The target is dephospho-CoA kinase from an unclassified Candidatus Melainabacteria organism, possibly a single domain of it.

Target sequence: MKNILASDSPYLIGITGGFGTGKSLAGKILEGAGITVIDTDEIVKNILETKNNITLTIQNEFGAGIIINKPGEYINRKALAKIIFNDDLKRKKLESILHPEVNKVLDYFILQNKDKSIIAVLVPLLFECHLESFYNEIWCVTCKSEIQLERLLKKGFTPDEIKLRINSQLPIKEKTKKSNFVIDNSDTIDETKKQVLSRLTELVQSNHNPRLSGDK

Starting nanobody, numbered sequentially like the target: QVQLQESGGGLVQAGGSLRLSCAASGTISKDDVMGWYRQAPGKERELVAGIISPGITLYADSVKGRFTISRDNAKNTVYLQMNSLKPEDTAVYYCAVVTLRSRYNKENQIYWGQGTQVTVSS

All structures and binding outcomes here are computed predictions, and none comes from an experiment.

## Mutant 1

The starting nanobody is the first template, the design to which replacements are made. With arginine in place of Ser53, tyrosine in place of Gly55 and proline in place of Arg103, it is far less likely to bind, by the model. No reliable complex emerges. In the template, Ser53 hydrogen-bonds to target Glu101 and Lys104, while Arg103 forms a salt bridge with target Asp107. Proline cannot supply that charge, but any of the replacements could be responsible.

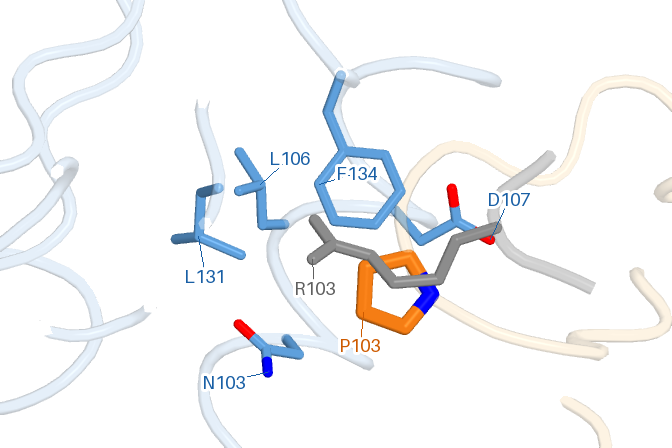
Proline in place of Arg103 near target Asn103, Asp107 and Phe134, with the old side chain gray, the new one orange and target residues blue. Each close-up shows one of several predicted models, with close polar atoms joined by dashes; the description keeps to bonds found in a majority of the models.

## Mutant 2

Leucine in place of Arg103, with tryptophan in place of Asn105, is predicted to be strongly deleterious. The model cannot place this mutant with confidence. Asn105 has no stable target contact to lose, whereas leucine gives up the arginine's salt bridge and its hydrogen bond to target Asn103. The tryptophan's bulk may also matter.

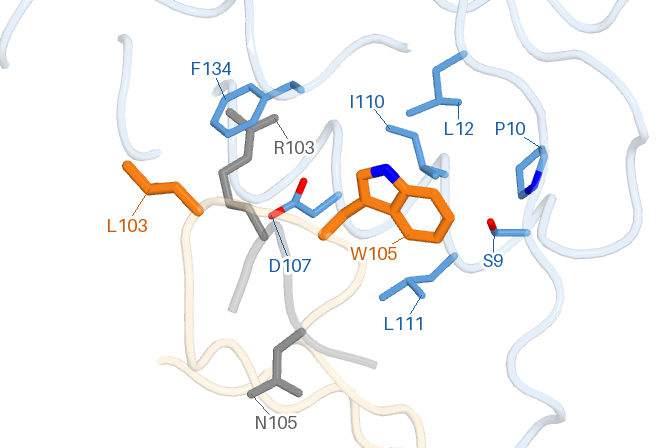
Leucine in place of Arg103 and tryptophan in place of Asn105, with target Asp107, Leu111 and Phe134.

## Mutant 3

Tyrosine in place of Ser53, phenylalanine in place of Gly55 and arginine in place of Lys106 are together expected to hurt greatly. The binding mode becomes uncertain. Lys106 makes no lasting contact, so crowding of CDR2 by the aromatic rings is a plausible, unproven cause.

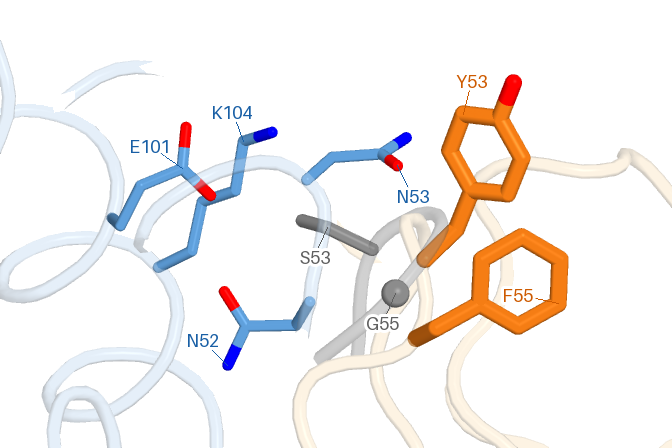
Tyrosine in place of Ser53 and phenylalanine in place of Gly55, with target Asn52, Glu101 and Lys104.

## Mutant 4

Histidine in place of Gly55 is predicted to be deleterious. Glycine only grazes target Asn52, whereas histidine hydrogen-bonds to target Asn53 and rests against Ile54. The binder's Ile56 meanwhile trades target Asn52 for Val105. The added contacts do not explain the decline, but the loop may need glycine's backbone freedom.

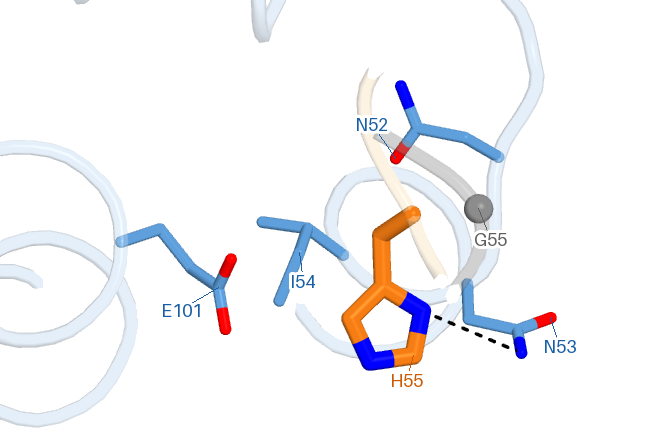
Histidine in place of Gly55, with target Asn52, Asn53 and Ile54.

## Mutant 5

Glycine in place of Ile52 and tyrosine in place of Arg103 make the nanobody much less likely to bind, by the model. No dependable complex is found. Glycine removes a side chain that lies against target Lys104, Val105 and Tyr108, and tyrosine removes the charge facing Asp107. Either loss could suffice.

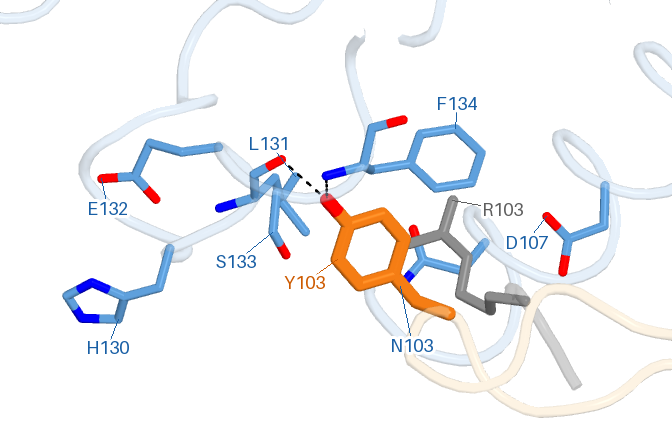
Tyrosine in place of Arg103, with target Asn103, Asp107 and Phe134.

## Mutant 6

Phenylalanine in place of Pro54 is expected to hurt severely. Proline only brushes target Asn53, yet this replacement alone leaves the nanobody without a convincing placement. The ring may be too large for the site, or may alter the CDR2 turn.

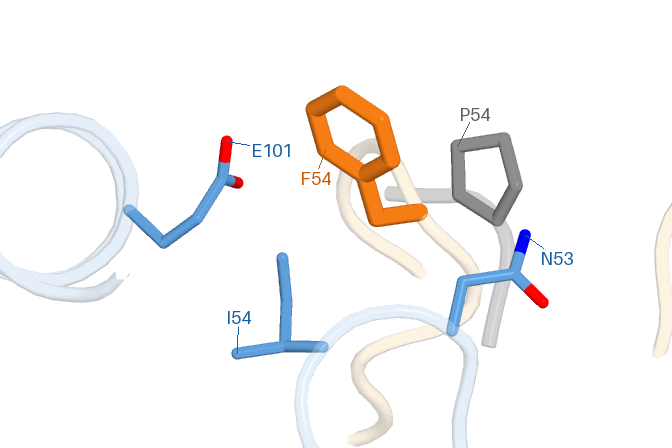
Phenylalanine in place of Pro54, with target Asn53, Ile54 and Glu101.

## Mutant 7

Lysine in place of Gly55, with glutamate in place of Ile110, is predicted to be highly deleterious. The model settles on no clear arrangement. Glutamate puts a charge where isoleucine makes hydrophobic contact with target Leu111, and lysine may restrict CDR2. Their effects cannot be separated.

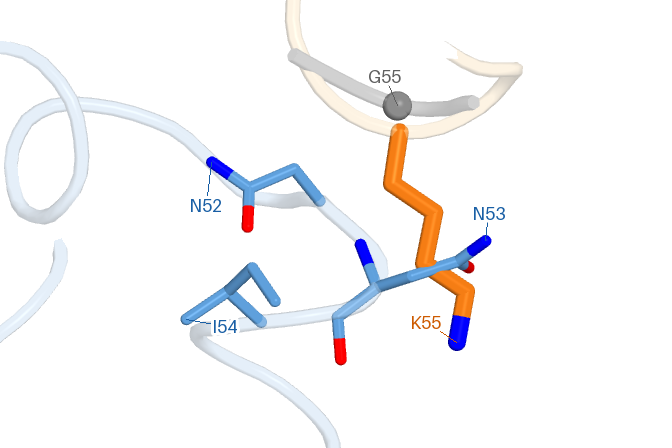
Lysine in place of Gly55, overlaid on the template's pose, with target Asn52, Asn53 and Ile54.

## Mutant 8

Glycine in place of Asn105 is predicted to be strongly beneficial, and this mutant becomes the template. Neither residue contacts the target consistently. Elsewhere, the binder's Pro54 gains a backbone hydrogen bond with target Asn53, Leu100 leaves target Lys104, and Tyr104 leaves target Phe134. The effect appears indirect, perhaps because glycine lets CDR3 adopt a less strained shape.

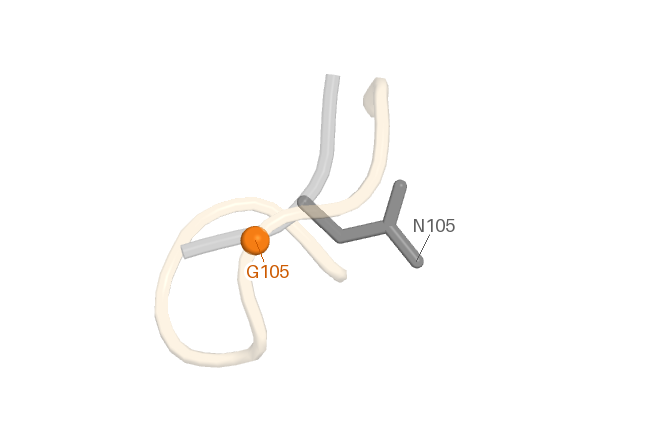
Glycine in place of Asn105, with no target residue near enough to draw.

## Mutant 9

The combination of phenylalanine in place of Ile52, serine in place of Pro54 and glycine in place of Ser102 is predicted to be neutral, so the template stays. Phenylalanine covers the same target residues as isoleucine but lacks its backbone hydrogen bond to Lys104. Serine keeps the backbone bond with target Asn53, meets Ile54 and hydrogen-bonds to Glu101. Binder position 102 remains peripheral.

As the nanobody shifts, its Ser53 loses its hydrogen bonds, and its Asp31 exchanges a backbone bond to target Lys104 for a salt bridge. Gains and losses may cancel.

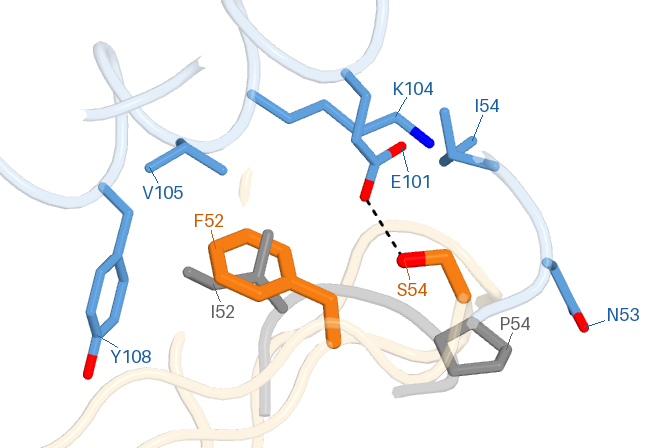
Phenylalanine in place of Ile52 and serine in place of Pro54, with target Glu101, Lys104, Val105 and Tyr108.

## Mutant 10

Leucine in place of Gly50 and glycine in place of Arg103 are expected to hurt badly. The complex is no longer predicted with confidence. Gly50 sits just within reach of target Tyr108, where leucine may not fit. Removing the arginine also forfeits the salt bridge and contact with target Phe134.

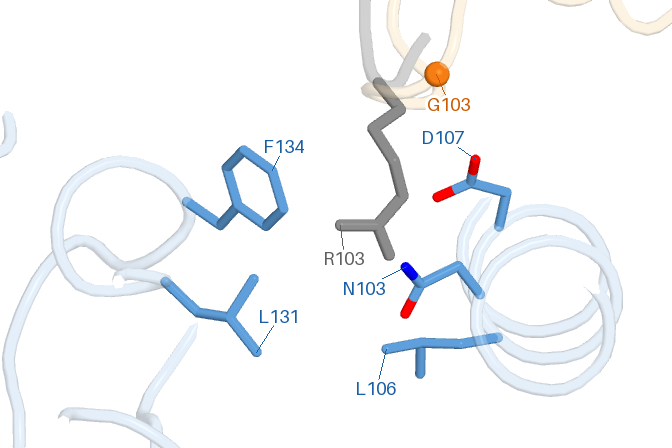
Glycine in place of Arg103, with target Asn103, Asp107 and Phe134.

## Mutant 11

With tyrosine in place of both Asp31 and Arg103, the nanobody is far less likely to bind, by the model. Its placement is unresolved. The template's Asp31 bonds to target Lys104 through the backbone, which tyrosine could in principle preserve. The lost charge opposite target Asp107 is again a suspect.

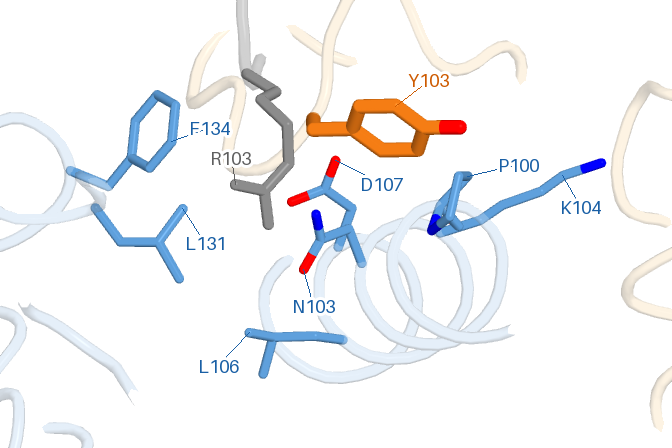
Tyrosine in place of Arg103, with target Asn103, Lys104, Asp107 and Phe134.

## Mutant 12

Tyrosine in place of Ser29, phenylalanine in place of Ile52 and serine in place of Pro54 are together predicted to be beneficial, and all are carried forward. Phe52 and Ser54 make the same contacts as in mutant 9, and the hydrogen bonds of binder Asp31 and Ser53 are again lost. Here the binder's Thr57 gains a backbone hydrogen bond to target Asn46.

Tyr29 has no persistent target contact. Because this mutant differs from mutant 9 at both 29 and 102, the tyrosine cannot take sole credit.

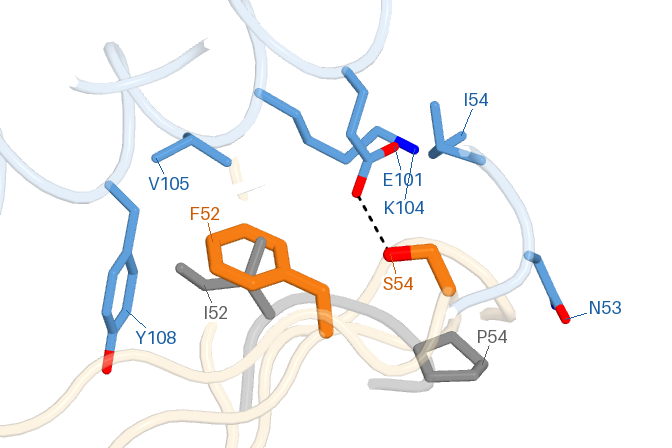
Phenylalanine in place of Ile52 and serine in place of Pro54, with target Asn53, Ile54, Glu101 and Tyr108.

## Mutant 13

Valine in place of Ser54 is predicted to be strongly deleterious. Valine rests against target Asn52 and Glu101, without serine's hydrogen bonds to Asn53 and Glu101 or its contact with Ile54. The bond from binder Thr57 to target Asn46 also disappears. Since proline is tolerated here, the cause is probably poor fit of the branched side chain as well as the missing hydroxyl.

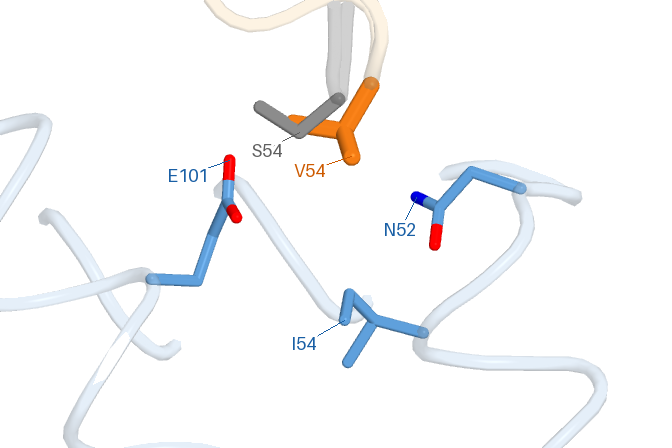
Valine in place of Ser54, with the template overlaid on the mutant's pose, beside target Asn52, Ile54 and Glu101.

## Mutant 14

Valine in place of Ile56, with isoleucine in place of Leu58, is expected to help, and the pair enters the template. Valine retains contact with target Ile47, Asn52 and Glu101. Isoleucine keeps target Tyr108 and Phe109 but releases Val105. No contact is gained, so the benefit may reflect a closer fit of these compact side chains.

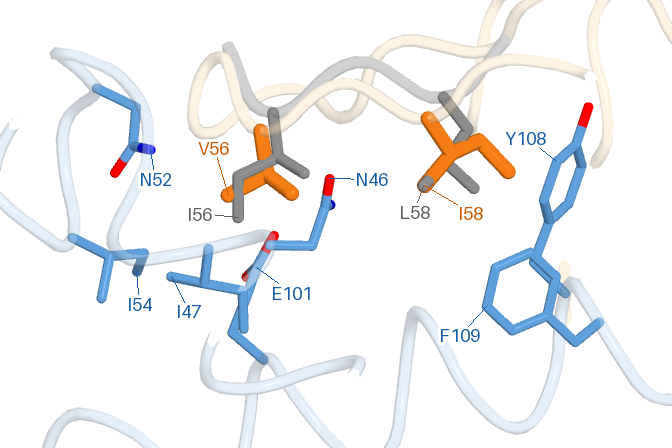
Valine in place of Ile56 and isoleucine in place of Leu58, with target Ile47, Asn52, Tyr108 and Phe109.

## Mutant 15

Asparagine in place of Phe52 leaves the nanobody less likely to bind, by the model. It hydrogen-bonds to target Glu101 but abandons Lys104, Val105 and Tyr108. The binder's Leu100 gains contact with target Leu111, while Arg103 loses its hydrogen bond to target Asn103. A polar bond apparently cannot make up for hydrophobic coverage here.

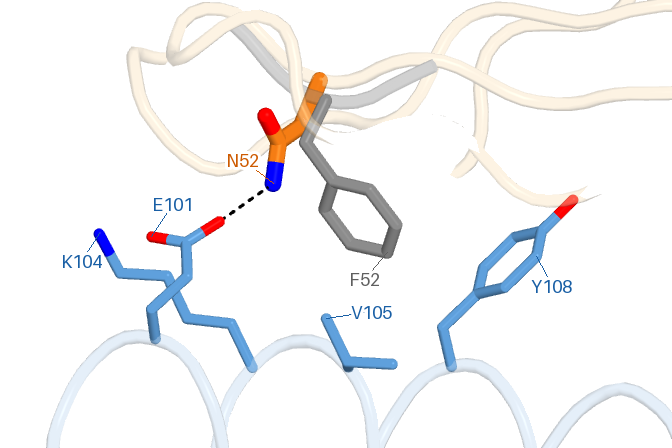
Asparagine in place of Phe52, with target Glu101, Lys104, Val105 and Tyr108.

## Mutant 16

Leucine in place of Thr57, tryptophan in place of Ile58 and asparagine in place of Ser102 are jointly predicted to be deleterious. Leucine preserves the backbone bond to target Asn46. Tryptophan keeps target Phe109 but trades Tyr108 for Asn46, and asparagine loses serine's faint contact with Asp107. The nanobody shifts, bringing its Tyr104 against target Phe134. Tryptophan's bulk may drive this, though it is not tested alone.

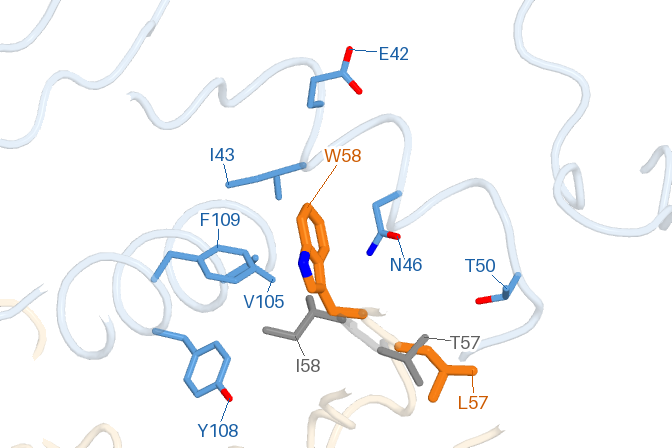
Leucine in place of Thr57 and tryptophan in place of Ile58, with target Asn46, Tyr108 and Phe109.

## Final design and target preferences

The best design is mutant 14, which carries Tyr29, Phe52, Ser54, Val56, Ile58 and Gly105. Its interface is modelled with confidence, and it is far more likely to bind than the starting nanobody, by the model.

Final sequence: QVQLQESGGGLVQAGGSLRLSCAASGTIYKDDVMGWYRQAPGKERELVAGIFSSGVTIYADSVKGRFTISRDNAKNTVYLQMNSLKPEDTAVYYCAVVTLRSRYGKENQIYWGQGTQVTVSS

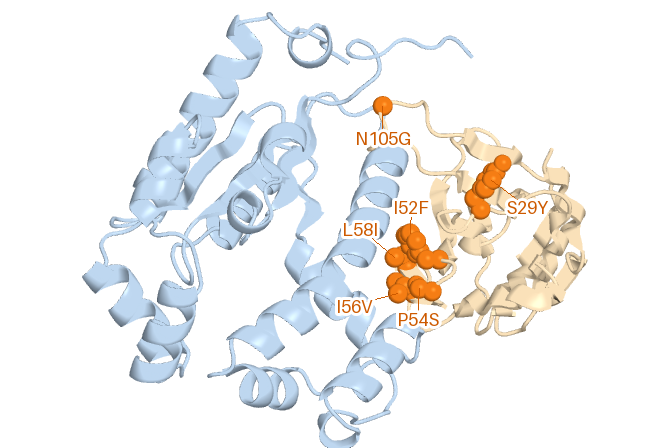
The final complex, with the target pale blue, the binder pale orange and side chains that differ from the start as orange spheres.

The predictions favor hydrophobic coverage of the target helix bearing Val105, Tyr108, Phe109 and Leu111. The binder's Val33, Leu47, Phe52, Ile58, Val98 and Leu100 surround target Tyr108, while Ile110 meets Leu111. Binder position 52 suits phenylalanine or isoleucine, and 56 and 58 suit compact aliphatic residues.

Polar contacts border this patch. Binder Tyr37 hydrogen-bonds to target Tyr108 and Gln112, Asp31 pairs with target Lys104, and Arg103 with target Asp107. Every mutant lacking that arginine fares far worse, although none changes it alone.

In the binder's loops, the predictions favor serine at 54, facing target Glu101, and glycine at 55 and 105. They disfavor valine or phenylalanine at 54, asparagine at 52 and, less certainly, bulk at 50, 53 or 58 and negative charge at 110.